# Mutating a minibinder against Ligilactobacillus equi dUTPase

The target is dUTPase from Ligilactobacillus equi.

Target sequence: MNNVDVSQILVRARRQEKKNYLVQRDFSDKEILGQAYINWQVAQADLIKAVKVAPDQLLAAYGEFLLAFARIANQRQWAYKLLLDETTIANFKNKWQAPSQSSVFLIMNQLVNKSFFSNDMEAFTHAWHIIIKFGLVELQISETELDAWIKEG

Starting minibinder: DKALEEIEEEVDELMRKVAKFIKRVLKKFDDGGPPDDDDEEEFEILFRRIKRLFKKVKDSDDDDVEDLKELLELAKEMLKEMKREVKRKLRQ

Modelled complex:
């Protein structure tokens, strides 16, 4: 299959949120959302480390990075914006204007920060597409590997 | 057994149809076309299919059935979120 099963990613992320809800019940909704954004930044740092010095951990770091992003989407009620199809994936693979890896990570941060501070759903969606393209094209993680990793969790 | 396997296949098909529908409606709207009567009918058909499948799995405690319940809830929420966004943009 030439697609990413976003529904499974979103379901696994929802399951993680349910487990955390009891621990977080004393925090405001704004604080819980901010924590989700910070946790995504932590997952990004873990992915950066895997890319540079721990290639055997790359798939897991990328998977956790996607799950952290999906948790934000679930909390924002923006999950439907993450859906992908084969046409969208094919377009990502055909249009590879890849800047340096550091630029890609900084652009992700710019867009995700804009989504938080400006409630910008389109910036969030743009970041998602960059994140997916980066994993499939730059890191060459296959859709099959990713699907297997998500379903095993 | 075969009944559970059949329900799993129905949920998988439904998830694909929901995703395809959402992508199509959002793309159509971005291209300047509002939802038409056929889009509203498909929304209602998909929503009723989610409800029907929920009834089939509601009383089971099996872990595999719990995953199906979570997928059905996700599908329901995504359809509502999309409809809310479309309505919001039409008011602008």
């Amino acid at each position: 299959m030439n697609n990413v099963d976003v529904s499974q990613i979103l379901v696994r992320a929802r399951r993680q949120e349910k487990k955390n809800y009891l621990v977080q019940r004393d925090f405001s909704d704004k604080e819980i959302l901010g924590q989700a954004y910070i946790n995504w930044q932590v997952a990004q740092a873990d992915l950066i480390k895997a890319v540079k010095v721990a290639p055997d951990q790359l798939l897991a770091a990328y998977g956790e990075f996607l799950l952290a992003f999906a948790r934000i989407a679930n909390q924002r009620q923006w999950a439907y914006k993450l859906l992908l199809d084969e046409t969208t994936i094919a377009n990502f693979k055909n249009k590879w204007q890849a800047p340096s890896q550091s630029s890609v990570f900084l652009i992700m941060n710019q867009l995700v920060n804009k989504s938080f501070f400006s409630n910008d759903m389109e910036a969030f969606t743009h970041a998602w597409h960059i994140i997916i393209k980066f994993g499939l094209v730059e890191l060459q993680i296959s859709e099959t590997e990713l699907d297997a990793w998500i379903k095993e969790g | 057994d075969k009944a559970l396997e059949e329900i799993e296949e129905e949920v998988d098909e439904l998830m694909r149809k929901v995703a395809k529908f959402i992508k199509r409606v959002l793309k159509k709207f971005d291209d300047g076309g509002p939802p038409d009567d056929d889009d509203e009918e498909e929304f209602e058909i998909l929503f009723r299919r989610i409800k029907r499948l929920f009834k089939k799995v509601k009383d089971s405690d099996d872990d595999d059935v719990e995953d199906l319940k979570e997928l059905l809830e996700l599908a329901k929420e995504m359809l509502k979120e999309m409809k809310r966004e479309v309505k919001r943009k039409l008011r602008q």

All structures and binding effects described here are computed rather than measured, so they may be mistaken.

## Design 1: I22G

The starting minibinder is the template, the best design so far, against which each mutation is judged. Replacing Ile22 in its first helix with glycine gives a poorer predicted binder. Ile22 rests against the target's Tyr80 and Leu83, whereas glycine has no side chain and makes no lasting contact. Nearby, the binder's Lys23 leaves Leu83 for polar contacts with the target's Asp85 and Thr88. These apparently cannot replace the lost hydrophobic packing, and glycine may also loosen the helix. Ile22 stays.

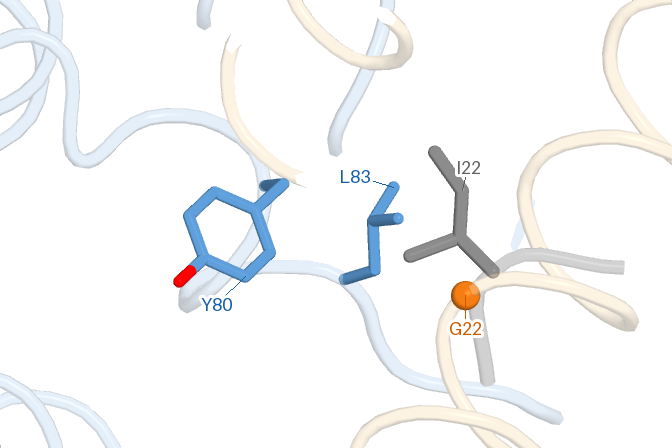
I22G beside the target's Tyr80 and Leu83, with the old side chain in gray, the new residue in orange and target residues in blue. Here and below, any dashes link polar atoms that lie close in one sampled model; only those that persist from model to model count as bonds in the text.

## Design 2: L26Y

With tyrosine in place of the binder's Leu26, predicted binding is much weaker. Leu26 lies a helical turn beyond Ile22 and also touches the target's Tyr80. The mutant has no reliably modelled binding position, so its contacts cannot be read. One possibility is that a long, rigid ring with a polar tip does not fit where leucine does. The template is unchanged.

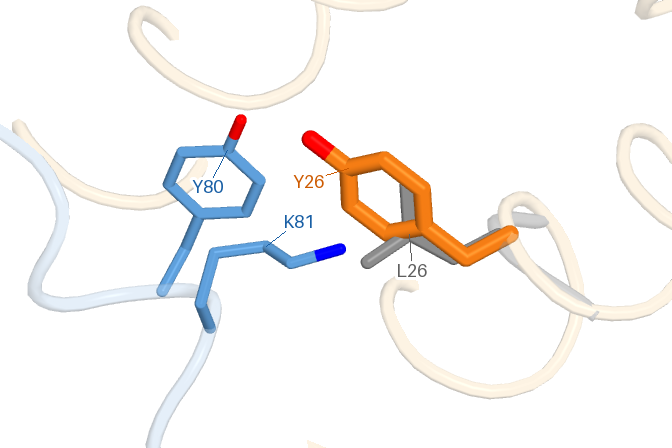
L26Y laid onto the template's pose, with the target's Tyr80 and Lys81.

## Design 3: M82F

M82F, in the binder's third helix, is predicted to be damaging. Both methionine and phenylalanine pack against the target's Tyr80, so that contact alone does not explain the difference. In the first helix, however, the binder's Lys23 gives up the target's Leu83 and hydrogen-bonds to Thr88. A stiff ring may seat the binder a little differently than a flexible methionine does. Met82 is retained.

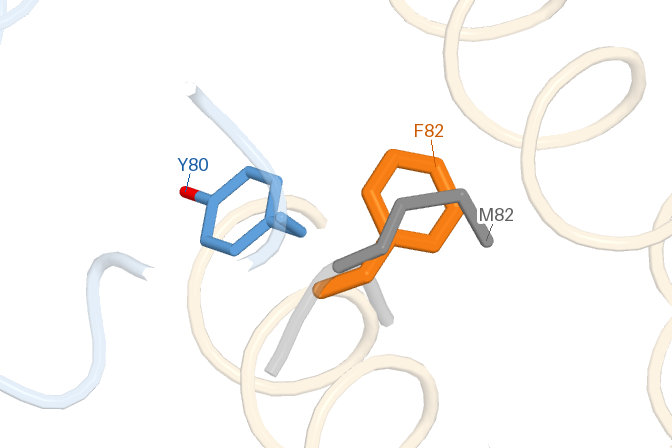
M82F next to the target's Tyr80.

## Design 4: I22R

Arginine at binder position 22 is expected to make a far weaker binder. The original isoleucine offers a compact, nonpolar surface to the target's Tyr80 and Leu83; with arginine, no dependable arrangement of the complex emerges. A long, charged side chain is probably hard to accommodate here, since burying a charge costs it its favorable interactions with water. The template keeps isoleucine.

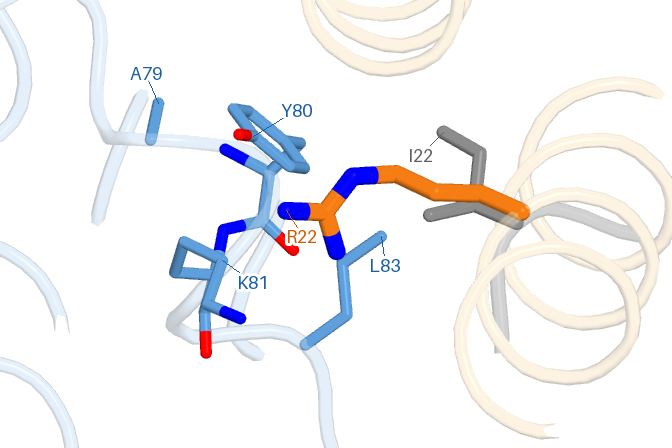
I22R superimposed on the template's pose, with the target's Ala79, Tyr80, Lys81 and Leu83.

## Design 5: M78F

Predicted binding is weaker when Met78, in the binder's third helix, becomes phenylalanine. Methionine lies against the target's Ala79, Tyr80 and Leu83, and the ring keeps those partners while also reaching Leu10. Yet the binder's Ile22 and Lys23 both lose touch with Leu83, and its Glu77 loses a salt bridge to the target's Arg14. The bulkier residue seems to gain its own contact at its neighbors' expense, which is why a mutation must be read across the whole interface. Met78 remains.

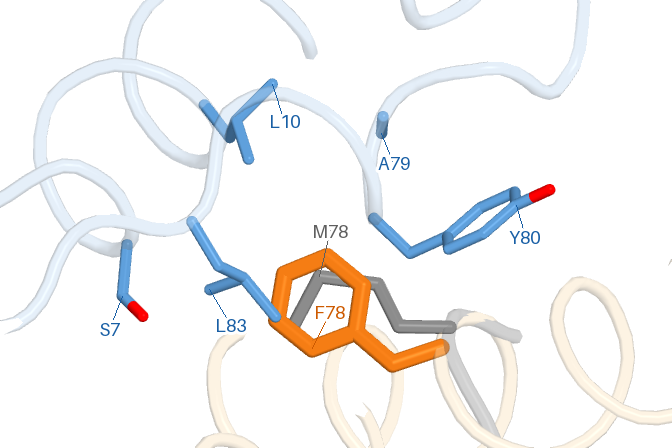
M78F among the target's Ser7, Leu10, Ala79, Tyr80 and Leu83.

## Design 6: A19G

The A19G mutant is a poorer predicted binder than the template. Ala19, in the binder's first helix, sets its methyl group against the target's Leu83, which glycine only grazes. Even this small piece of packing appears useful, although the lower helix-forming tendency of glycine could also contribute. The mutation is dropped.

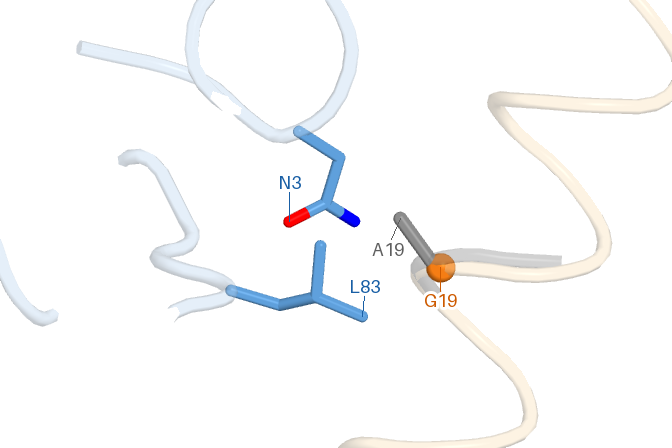
A19G near the target's Asn3 and Leu83.

## Design 7: A19Y

Enlarging the same alanine to tyrosine is also predicted to be damaging. Tyr19 keeps the contact with the target's Leu83 and extends to Ser7, where it packs and forms a hydrogen bond. Meanwhile the binder's Lys23 comes away from Leu83 and its Met82 from Tyr80, as though the ring were propping the proteins apart. Together with A19G, this suggests a site with room for a small side chain. Alanine stays in the template.

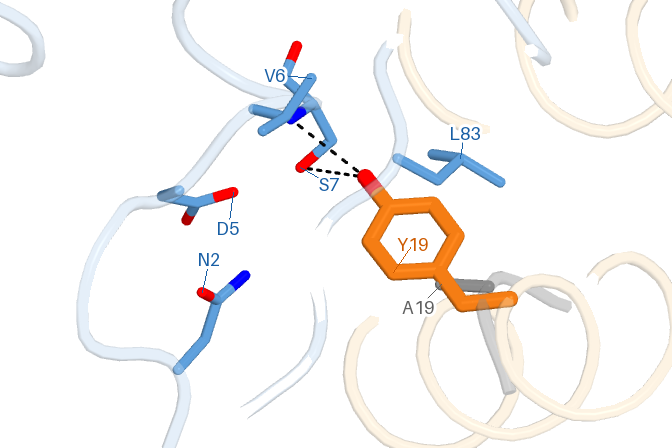
A19Y with the target's Asn2, Asp5, Val6, Ser7 and Leu83.

## Design 8: K23L

Predicted binding is stronger with leucine in place of Lys23 in the binder's first helix. Lysine packs only against the target's Leu83, whereas leucine lies along the loop formed by Leu83, Leu84 and Asp85. A branched, uncharged side chain probably covers the leucines of this loop better than a flexible chain ending in a charge.

Elsewhere, the binder's Glu81 gains a hydrogen bond to the backbone of the target's Ala79. Its Leu71 loses contact with Ser7 and its Glu77 loses the salt bridge to Arg14, so the improvement evidently does not need either. The K23L design becomes the template.

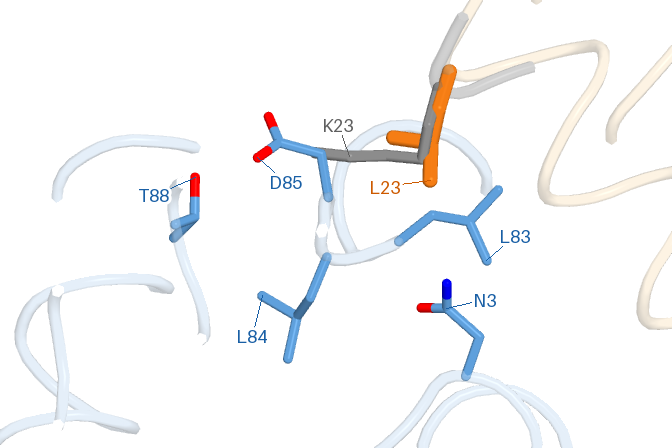
K23L with the target's Asn3, Leu83, Leu84, Asp85 and Thr88.

## Design 9: K69I

K69I is predicted to be tolerated, leaving binding about the same. Position 69 is in the binder's third helix, but neither lysine nor isoleucine there holds a contact with the target. The binder's Leu71 regains the target's Ser7 while its Leu23 slips off Leu84, with no evident net effect. Added hydrophobicity seems to offer little where it meets nothing on the target. The template remains the K23L design.

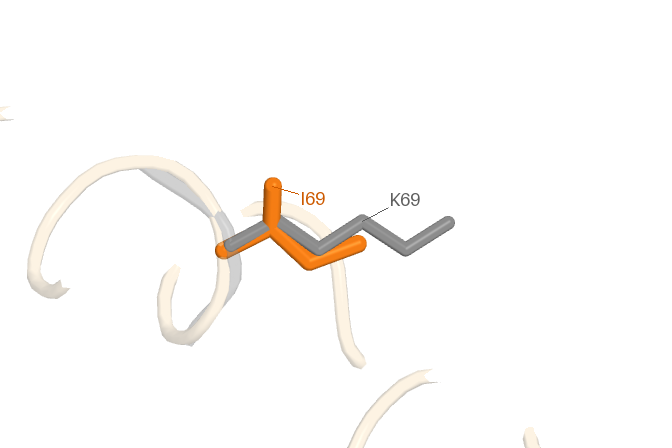
K69I, with no target residue near enough to be drawn.

## Design 10: L23D

Changing the binder's Leu23 to aspartate gives a much poorer predicted binder. Leucine covers the target's loop from Leu83 to Asp85, but the aspartate mutant cannot be placed on the target with confidence. Its short, charged side chain would offer little to the loop's leucines and might be repelled by Asp85. That reading fits the order seen at this position: leucine first, then lysine with its partly nonpolar stem, then aspartate. Leu23 is kept.

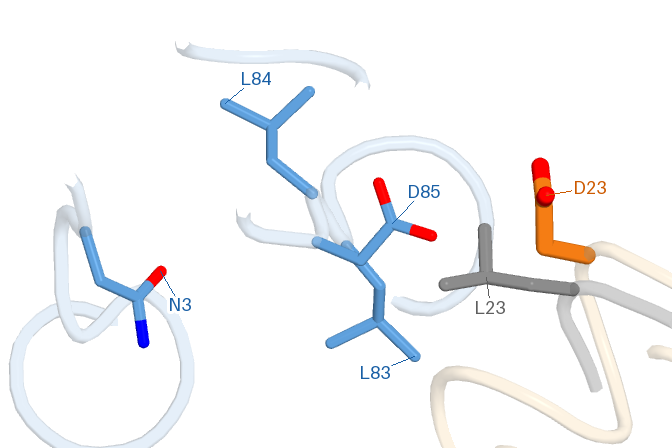
L23D with the target's Asn3, Leu83, Leu84 and Asp85.

## Design 11: E85D

Shortening Glu85, in the binder's third helix, to aspartate is predicted to be advantageous. Glutamate lies against the target's Tyr80 and Met121. Aspartate no longer reaches Met121, but it still packs on Tyr80 and now hydrogen-bonds to it as well. The binder's Glu81 and Arg84 also gain hydrogen bonds, to the target backbone at Tyr80 and Gln77 respectively.

Because the charge is unchanged, the likely cause is geometry. Removing a methylene group may put the carboxylate at a better distance from the tyrosine and let the neighboring side chains settle against the target. The template now carries both K23L and E85D.

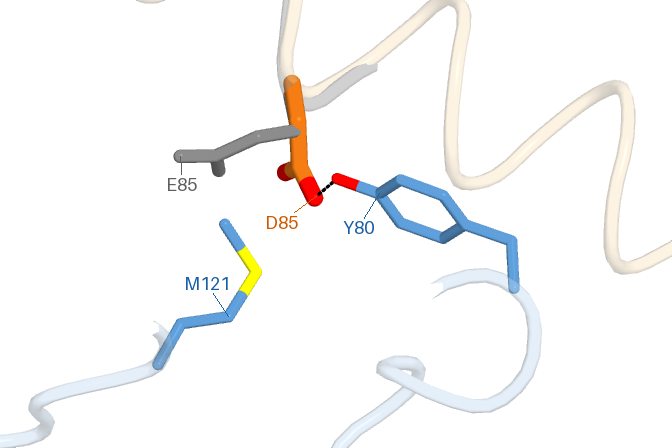
E85D beside the target's Tyr80 and Met121.

## Design 12: L74I

The L74I design is expected to be a weaker binder. Leu74, in the binder's third helix, fits against Ser7, Leu10 and Val11 on a target helix. Isoleucine keeps Leu10 and Val11 but trades Ser7 for Arg14. The binder's Glu70 switches its salt bridge from Arg15 to Lys18, its Ala19 loses the target's Asn3, and its Glu81 loses the bond to the Tyr80 backbone. Isoleucine is the same size as leucine but branches closer to the backbone, and that change of shape may shift the fit. Leucine is retained.

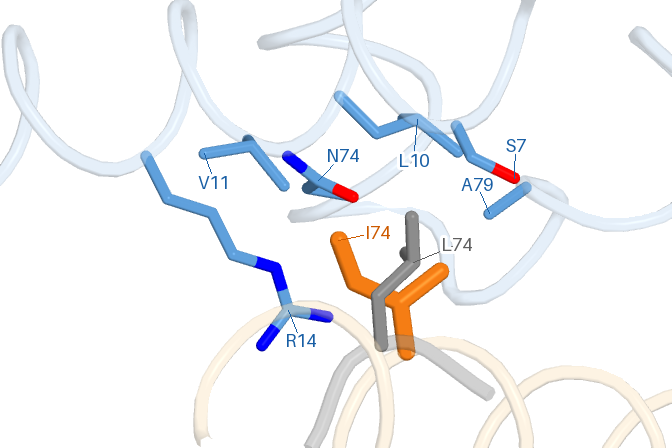
L74I with the target's Ser7, Leu10, Val11, Arg14, Asn74 and Ala79.

## Design 13: I22V

Trimming the binder's Ile22 to valine weakens predicted binding. Valine still touches the target's Tyr80 and Leu83, and the binder's Arg84 even adds packing against Gln77, so the contacts give no clear explanation. With one carbon fewer, valine may simply fill the space less completely. Isoleucine, which also outperforms glycine and arginine here, stays.

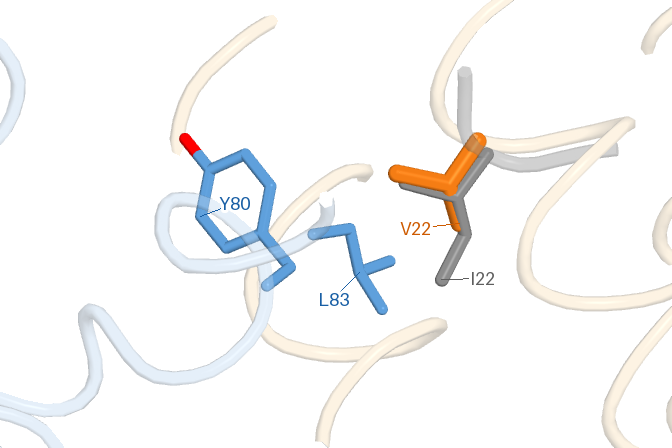
I22V against the target's Tyr80 and Leu83.

## Design 14: R48D

Predicted binding is essentially unchanged by R48D. This position is in the binder's second helix, and neither arginine nor aspartate makes a persistent contact with the target. Reversing the charge probably matters little because it lies away from the interface. With no gain to carry forward, the template keeps Arg48.

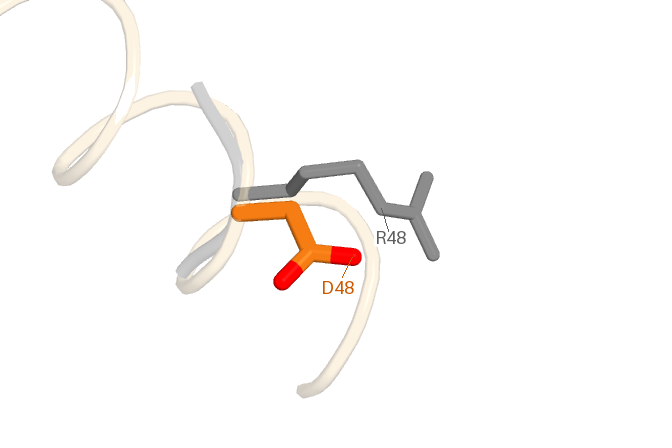
R48D, which has no target residue close enough to show.

## Design 15: M82Y

Tyrosine in place of the binder's Met82 is predicted to be severely damaging. Methionine packs against the target's Tyr80, but the new tyrosine finds no stable contact, and the binder's Lys89 loses a salt bridge to the target's Glu122. As with phenylalanine, a rigid ring seems ill suited to this site, and the added hydroxyl may make it harder still to accommodate. Met82 is kept.

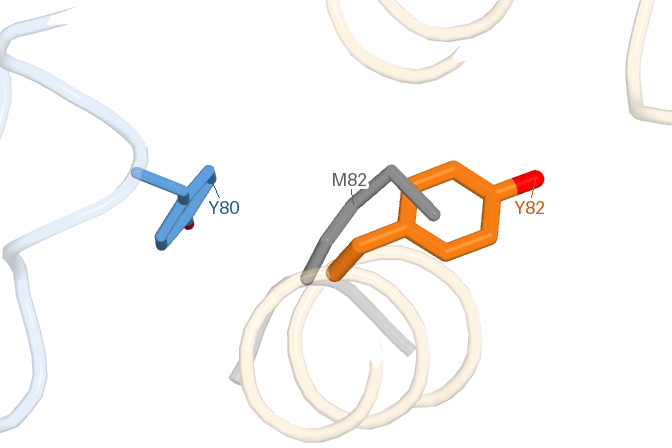
M82Y alongside the target's Tyr80.

## The resulting design

The best design overall combines K23L and E85D. It is expected to be a far stronger binder than the starting minibinder, and its interface is modelled with confidence.

Final sequence: DKALEEIEEEVDELMRKVAKFILRVLKKFDDGGPPDDDDEEEFEILFRRIKRLFKKVKDSDDDDVEDLKELLELAKEMLKEMKRDVKRKLRQ

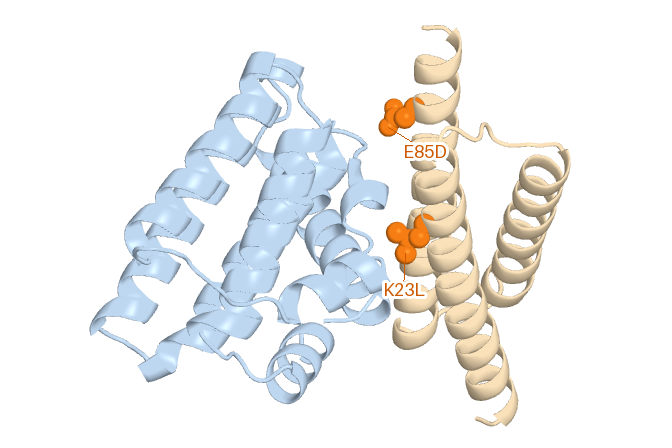
The whole final complex, with the target in pale blue, the binder in pale orange and the side chains that differ from the start as orange spheres.

## What this target wants from a binder

The predictions favor close-fitting, nonaromatic packing around the target's Tyr80 and Leu83. On the binder's first helix, this means a small alanine at 19, isoleucine at 22 and leucines at 23 and 26. On the third, it means flexible methionines at 78 and 82, and leucine at 74 against the target's Ser7, Leu10 and Val11.

Polar contacts border this patch. Aspartate is favored over glutamate at binder position 85, where it hydrogen-bonds to Tyr80, while the binder's Glu81 and Arg84 bond to the nearby target backbone. The modelled complex also pairs the binder's Asp67 and Glu70 with Arg15, and its Lys89 with Glu122, although no mutation tests these pairs directly.

The predictions argue against aromatic rings at binder positions 19, 26, 78 and 82, glycine at 19 or 22, and charged side chains at 22 or 23. Even valine at 22 and isoleucine at 74 are disfavored, whereas the changes at 48 and 69, off the interface, make little difference. A new contact appears most useful when it leaves the packing around Tyr80 and Leu83 intact.